Q: The target is the flagellin C-terminal domain-containing protein from Echinimonas agarilytica.

Target sequence: MANRLSQSISEADFRSQGASDQINLKNTSEVYLEGATSDVLRAQELVVQSTNPLYDSSTLQSELDSIVDSVNQTAQQVLGTDTLLPTLNVSAAPADNLKAIESAAQHLGSAISQFGAESNGLSSQINTYQIQIENSSAARSRIEDTDFAQSTTELAQIRTQRETLIELQKDEDERKGRVVNQFI

Starting minibinder: SSKEERTLILQKQVLKLLLEIKALFGELGAAIARGASSEEAQAIFGEIQKLEAEVEELEKEIEEINS

Co-folded model of the target and the binder:
Amino acid sequence: MANRLSQSISEADFRSQGASDQINLKNTSEVYLEGATSDVLRAQELVVQSTNPLYDSSTLQSELDSIVDSVNQTAQQVLGTDTLLPTLNVSAAPADNLKAIESAAQHLGSAISQFGAESNGLSSQINTYQIQIENSSAARSRIEDTDFAQSTTELAQIRTQRETLIELQKDEDERKGRVVNQFI
Amino acid sequence: SSKEERTLILQKQVLKLLLEIKALFGELGAAIARGASSEEAQAIFGEIQKLEAEVEELEKEIEEINS
Repeated sequence: MANRLSQSISEADFRSQGASDQINLKNTSEVYLEGATSDVLRAQELVVQSTNPLYDSSTLQSELDSIVDSVNQTAQQVLGTDTLLPTLNVSAAPADNLKAIESAAQHLGSAISQFGAESNGLSSQINTYQIQIENSSAARSRIEDTDFAQSTTELAQIRTQRETLIELQKDEDERKGRVVNQFI
Repeated sequence: SSKEERTLILQKQVLKLLLEIKALFGELGAAIARGASSEEAQAIFGEIQKLEAEVEELEKEIEEINS
């Protein structure tokens, strides 16, 4: 049962970011990918434990399978990749399992860095265009601000509607952008 | 001038698309937090990529006007 208490990540992020214009999937994705990295490190620990015959192989295998499923689900949701970790078999050579784990950890680390850079790039790009438009509009006394005001109002309305959706309960439904039409 | 007017129009269109992309990233984050399927998440990623391609096209037009 996928538990939306893993959504505590979203709840903390939304509180710490505060403003609606700071909600950003790339920041949320970074936190999810960091959680997946922790799971990959846990899988590494289990593979090391599997070399000790005192540990129950069935229990280790069950936990490994759960971790692999969780990591791959996160990778599909956040990165759009099909499979990040192959099945890790406690009976396989530990070096093969650890190599797969290392590859997944490197991929996650690269993705986290890329998302951080992309998030900063998007915010910088928005700020740059806002300043350029404001400066151009100020220099042109003939330009009425009706189109700017309407565009800005429209985008603020979309953002407000999406912030309302985000404040709705966890446990719910996938109210993608369609909820936005409920408030027009 | 005509160049400056066209640039301003295109810049407004780019800003509108960038703000839609930001909103879509927020929507995707909310969907992931609710446990949305990977098919739903990939559909939102696809829309983001589509809008990013449109931004790139508009930025090329702005660059051509001012070249």

A: All structures and binding outcomes here are computed predictions, so experiments might show something different.

Q: Is the candidate with binder Leu24 to Asp better, worse or tied with the start?

A: Worse, by prediction. Leu24, in the binder's first helix, has no lasting contact with the target, and with Asp no reliable binding pose emerges. Lost contacts don't explain this, though Asp's poor fit in helices may contribute.

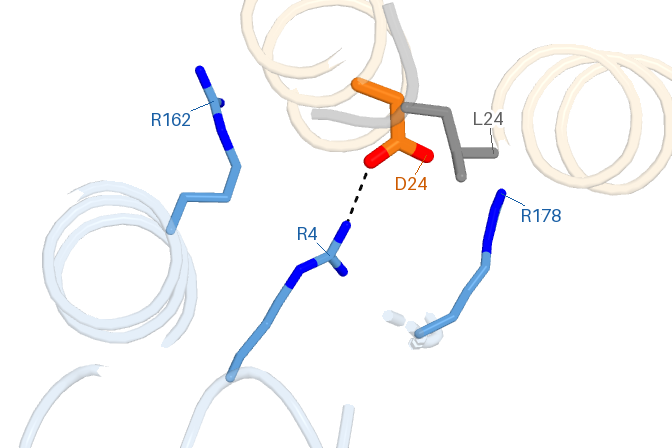
Binder Leu24 to Asp, with the old side chain gray, the new one orange, and target Arg4, Arg162 and Arg178 blue. The close-ups each come from a single predicted structure, whose polar contacts are dashed; only those that persist from model to model count as bonds in the text.

Q: Does Leu19 to Met outperform the running best?

A: No, it is predicted to underperform. The binder's Leu19, also in the first helix, rests against target Ile126, while the Met candidate cannot be placed with confidence. Branched Leu may fit that hydrophobic spot better than flexible Met.

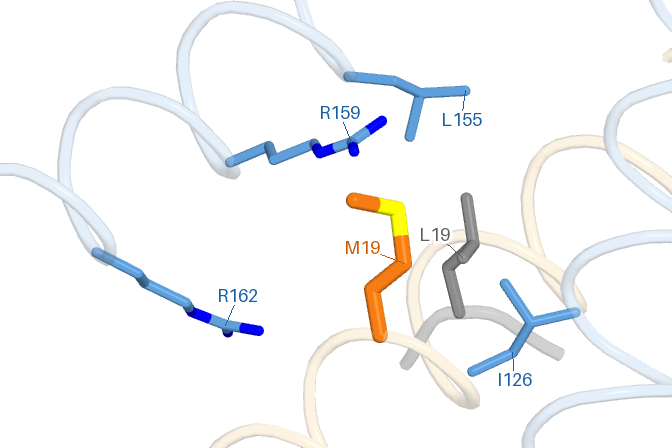
Binder Leu19 to Met, with target Ile126, Leu155, Arg159 and Arg162.

Q: What do Val14 to Phe, Glu20 to Trp, Ala33 to Tyr and Arg34 to Tyr together do to affinity?

A: They reduce predicted affinity. Binder Val14 sits against target Tyr129, while the other three first-helix positions only graze the target. With four new aromatics the pose is uncertain. Crowding is plausible, but no single mutation can be blamed.

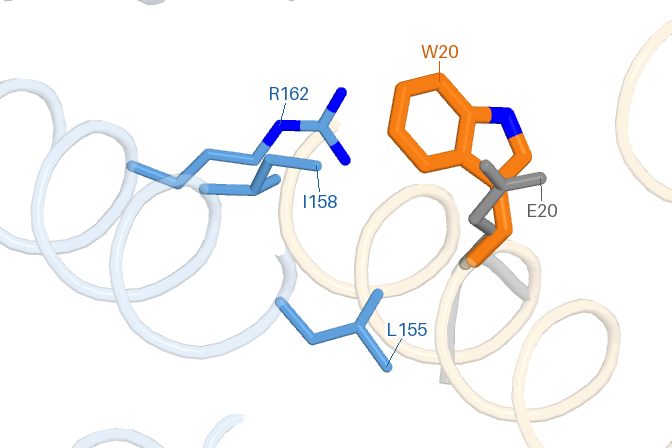
Binder Glu20 to Trp, overlaid on the earlier pose, with target Leu155, Ile158 and Arg162.

Q: Evaluate Ala23 to Leu: better binder, worse binder or equivalent?

A: A worse binder, as modelled. Ala23 in the binder's first helix makes no consistent target contact, and the larger Leu leaves the placement unresolved. The contacts offer no explanation.

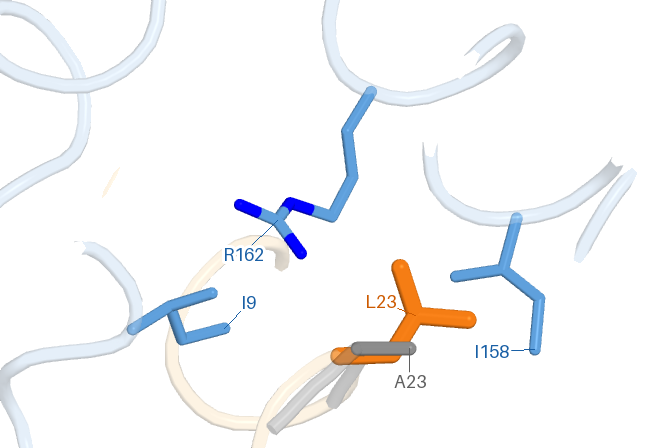
Binder Ala23 to Leu, with target Ile9, Ile158 and Arg162.

Q: How does Phe45 to Leu look for binding?

A: Poor; computed binding deteriorates. Phe45, in the binder's second helix, leans on target Val78, and the Leu candidate has no dependable pose. Leu is still hydrophobic but may lack the ring's reach.

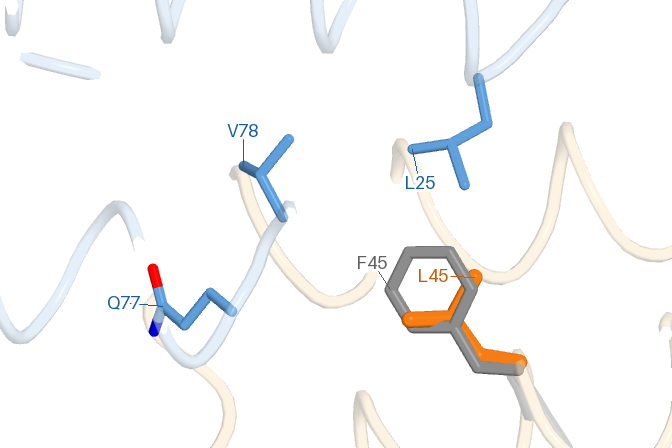
Binder Phe45 to Leu, overlaid on the earlier pose, with target Leu25, Gln77 and Val78.

Q: Any penalty or bonus from Leu15 to Met, Leu18 to Phe, Gly29 to Tyr and Arg34 to Glu?

A: A predicted penalty. Binder Leu15 and Leu18 both cover target Ile126 and Tyr129, whereas binder Gly29 and Arg34 hardly reach the target. The candidate has no clear pose. Reshaping the leucine patch could be responsible, but the mutations aren't separated here.

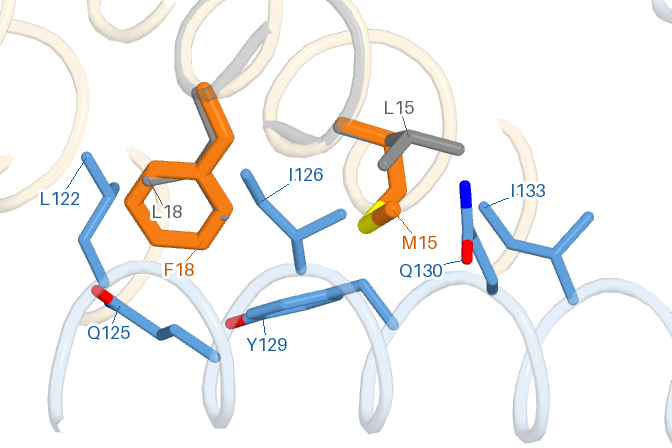
Binder Leu18 to Phe and Leu15 to Met, overlaid on the earlier pose, with target Leu122, Ile126, Tyr129 and Ile133.

Q: Better, worse or tie for Leu8 to Gly, Gly29 to Glu, Ile32 to Met and Phe45 to Tyr?

A: Worse in the predictions, so the start remains the running best. Binder Leu8 meets target Ile133, and binder Ile32 and Phe45 share target Val78. Afterward the placement is unreliable, perhaps because packing is disturbed at both ends of the interface.

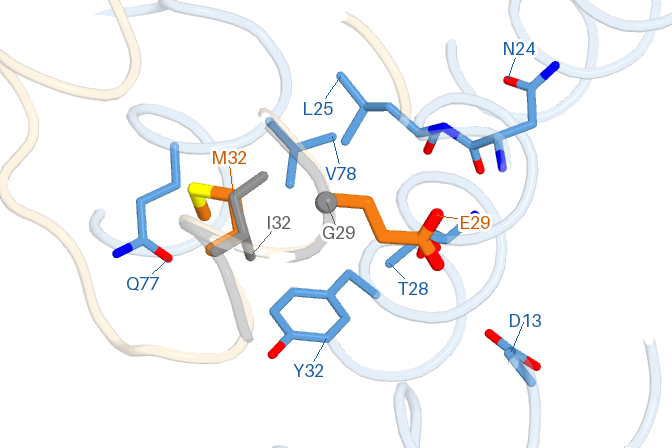
Binder Ile32 to Met and Gly29 to Glu, overlaid on the earlier pose, with target Leu25, Thr28, Tyr32 and Val78.

Q: Does Leu28 to Phe outperform the running best?

A: Yes, by a large predicted margin, and it becomes the running best. Leu28 in the binder's first helix only brushes target Leu25. Phe reaches target Val78 and Phe115 as the pose shifts. The larger ring probably fills a hydrophobic space that Leu leaves open.

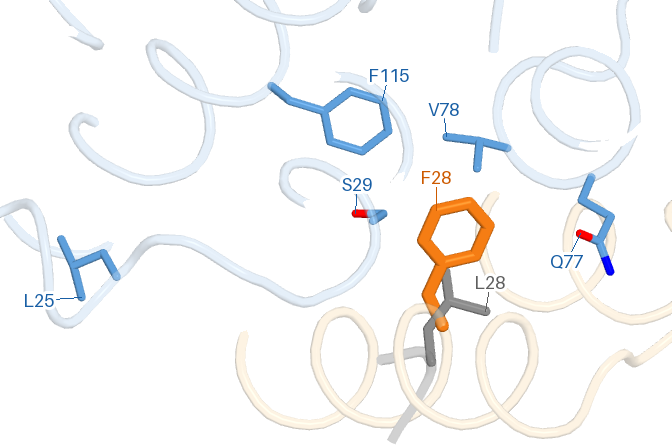
Binder Leu28 to Phe, with target Leu25, Val78 and Phe115.

Q: What happens to affinity with Ile21 to Arg, Gly29 to Tyr, Ser38 to Tyr and Phe45 to Ala?

A: Predicted affinity falls sharply. Binder Ile21 touches target Leu122, and binder Ser38 hydrogen-bonds to the backbone of target Gln76; the other two make only glancing contact now. No convincing pose remains. Replacing a small hydrogen-bonding residue with a bulky ring is one possible cause among several.

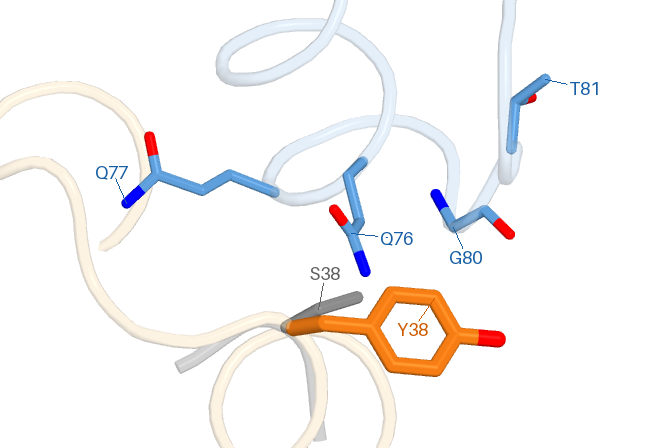
Binder Ser38 to Tyr, overlaid on the earlier pose, with target Gln76, Gln77, Gly80 and Thr81.

Q: Evaluate Gln11 to Met: better, worse or equivalent?

A: Far worse, as computed. Gln11 in the binder's first helix lies against target Tyr129 and Ile133, and with Met the complex becomes uncertain. Met would ordinarily suit such hydrophobic neighbors, so the contacts don't account for this.

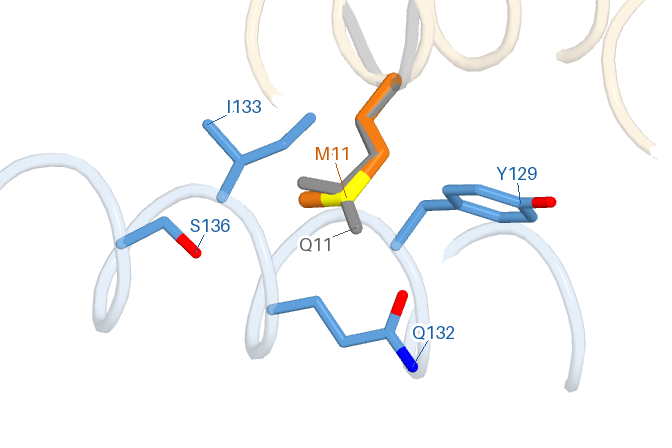
Binder Gln11 to Met, overlaid on the earlier pose, with target Tyr129, Gln132 and Ile133.

Q: How does Gln11 to Met look alongside Ile21 to Glu, Phe25 to Trp and Gln49 to Lys?

A: Promising: predicted binding improves, and all four carry forward. In a shifted pose, binder Lys49 forms a salt bridge from the second helix to target Glu118, where Gln had no stable contact. Binder Trp25 keeps target Phe115 and trades target Leu122 for Glu118. Binder Met11 adds target Gln132 to that position's contacts. Binder Glu21 still touches target Leu122 but sits near the like charge of target Glu118.

The salt bridge may help, though no mutation can take the credit alone. Since Met11 fares badly by itself, its effect seems to depend on its companions or to be outweighed by them.

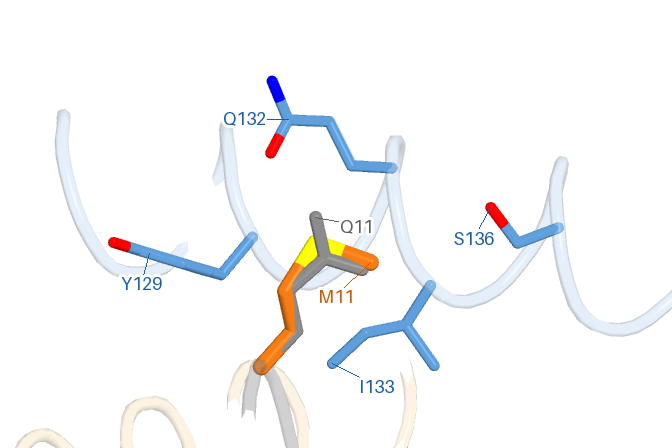
Binder Gln11 to Met, with the old binder overlaid on the new pose, beside target Tyr129, Gln132 and Ile133.

Q: Any penalty or bonus from Lys12 to Arg, Leu19 to Glu, Glu21 to Lys and Glu27 to Val?

A: A penalty is predicted, with a different pose. Binder Arg12 hydrogen-bonds to target Ser137 but lacks Lys12's salt bridge to target Glu144. Binder position 19 swaps packing against target Ile126 for a hydrogen bond to target Gln130. Binder Lys21 removes a like-charge pairing, and binder Val27 reaches target Gln169. These gains may not repay the lost packing and salt bridge.

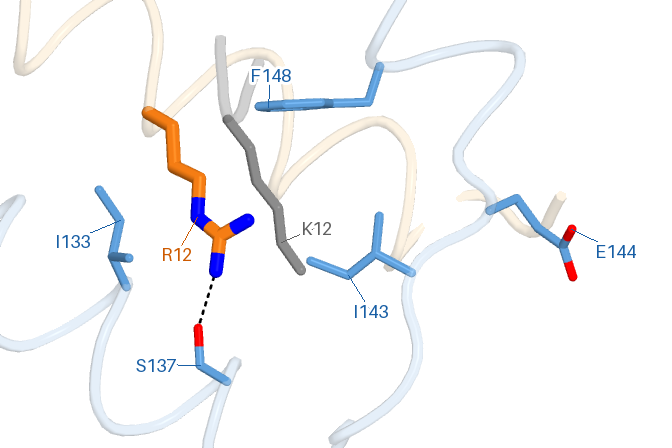
Binder Lys12 to Arg, with target Ile133, Ser137 and Glu144.

Q: Tag Glu52 to Lys as better, worse or a tie.

A: Worse, by prediction. Glu52 in the binder's second helix sits near target Glu118, and Lys turns that like-charge pairing into a salt bridge. However, the pose shifts: binder Met11 loses target Gln132, and binder Ile32 loses target Ser29. The local gain seems to cost packing at both ends.

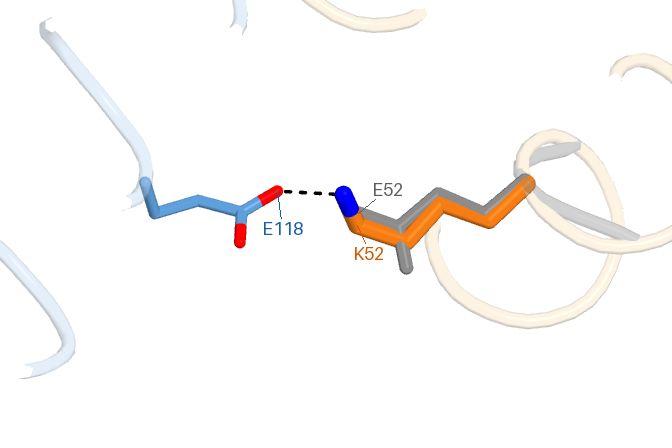
Binder Glu52 to Lys, with the old binder overlaid on the new pose, beside target Glu118.

Q: Does the candidate with Lys16 to Arg, Leu18 to Glu, Ile32 to Arg and Glu47 to Gln beat the running best?

A: No, it is expected to bind far worse. Binder Leu18 nestles among target Leu122, Gln125, Ile126 and Tyr129, and binder Ile32 among target Ser29, Tyr32, Gln77 and Val78. The other two positions make little or no contact. No trustworthy pose survives, plausibly because charges enter two largely hydrophobic patches.

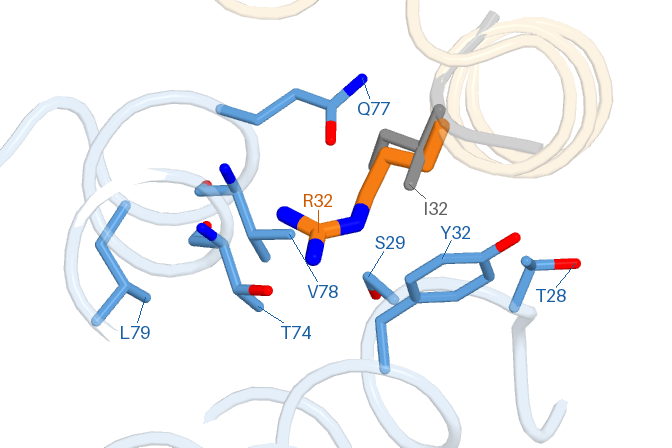
Binder Ile32 to Arg, overlaid on the earlier pose, with target Ser29, Tyr32, Gln77 and Val78.

Q: What does Lys22 to Asp do to affinity?

A: It raises predicted affinity and joins the running best. Lys22 in the binder's first helix touches target Ile126. Asp keeps that contact, adds target Leu122 and forms a salt bridge with target Lys26. The pose shifts, and binder Trp25 also meets that lysine. Offering it an opposite charge likely explains the gain.

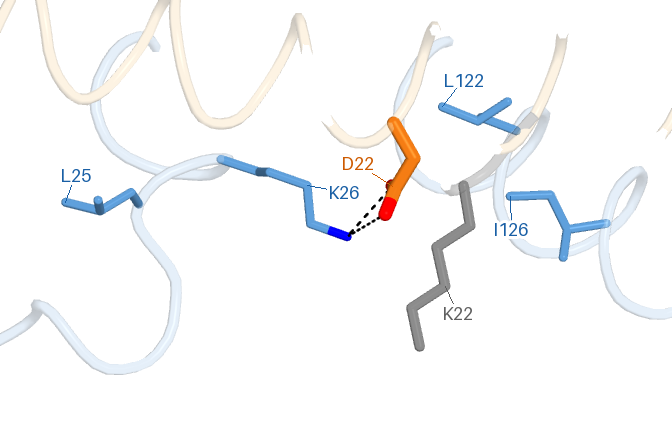
Binder Lys22 to Asp, with target Lys26, Leu122 and Ile126.

Q: Evaluate Asp22 to Asn: better, worse or equivalent?

A: A worse binder, as modelled. Asn keeps the packing against target Leu122 and Ile126, but the pose shifts and the salt bridge to target Lys26 disappears. Because Asn is about Asp's size but neutral, this suggests that the charge itself matters.

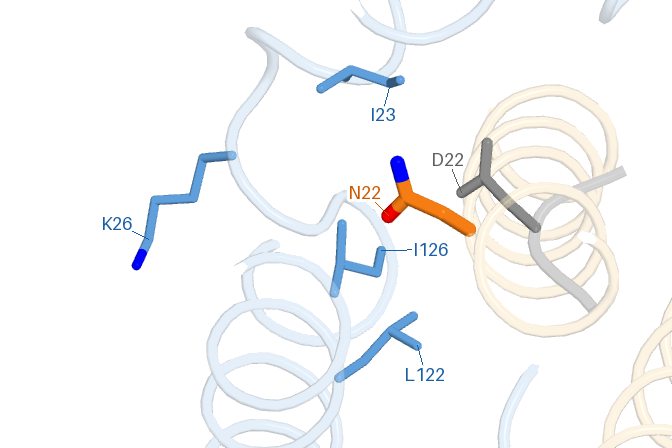
Binder Asp22 to Asn, with target Lys26, Leu122 and Ile126.

Q: How does Leu15 to Met look for binding?

A: Unremarkable, with predicted binding about the same, so Leu stays. At this first-helix position, Met retains target Ile126, Gln130 and Ile133 but loses target Tyr129. A similarly sized hydrophobic side chain apparently does much the same job.

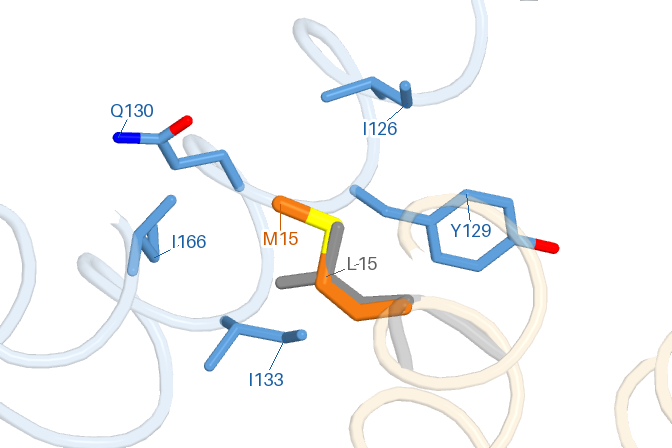
Binder Leu15 to Met, with the old binder overlaid on the new pose, beside target Ile126, Tyr129, Gln130 and Ile133.

Q: Which design is best overall?

A: The one carrying Gln11 to Met, Ile21 to Glu, Lys22 to Asp, Phe25 to Trp, Leu28 to Phe and Gln49 to Lys. It is predicted to bind far better than the start, with a confidently modelled interface.

Final sequence: SSKEERTLILMKQVLKLLLEEDALWGEFGAAIARGASSEEAQAIFGEIKKLEAEVEELEKEIEEINS

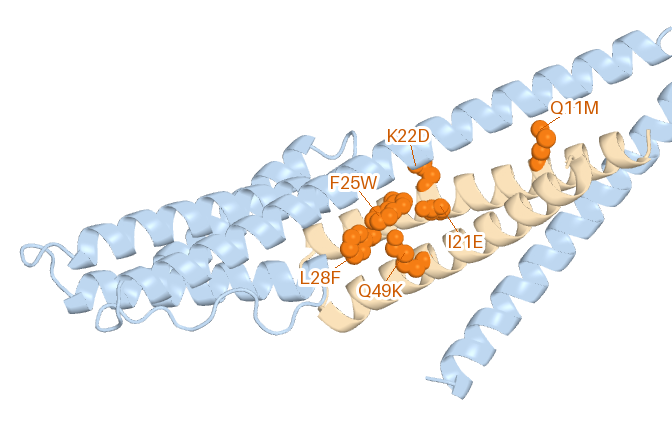
The final complex, with the target pale blue, the binder pale orange and side chains that differ from the start as orange spheres.

Q: What does this target want from a binder?

A: The predictions favor a hydrophobic face on the binder's first helix, where Leu8, Val14, Leu15, Leu18 and Leu19 cover the target's Leu122, Ile126, Tyr129 and Ile133. Met is tolerated at binder position 15 but disfavored at 19. Further along, they favor aromatic Phe28 on the binder against target Val78 and Phe115, the largest gain from a single mutation, with binder Trp25, Ile32 and Phe45 packing nearby. Polar Ser38 and Gln42 on the binder hydrogen-bond to the target backbone from Gln76 to Val78.

They also favor a negative charge at binder position 22, facing target Lys26. Binder Lys49 opposite target Glu118 may help, though its support comes only from a combined change.

They disfavor shrinking binder Phe45 and, judging from combined mutations, putting charges at binder positions 18, 19 or 32 or adding several bulky rings at once. Even positions without target contact, such as binder 23 and 24, can be sensitive, and a new salt bridge, as at binder 52, may not pay if packing is lost elsewhere.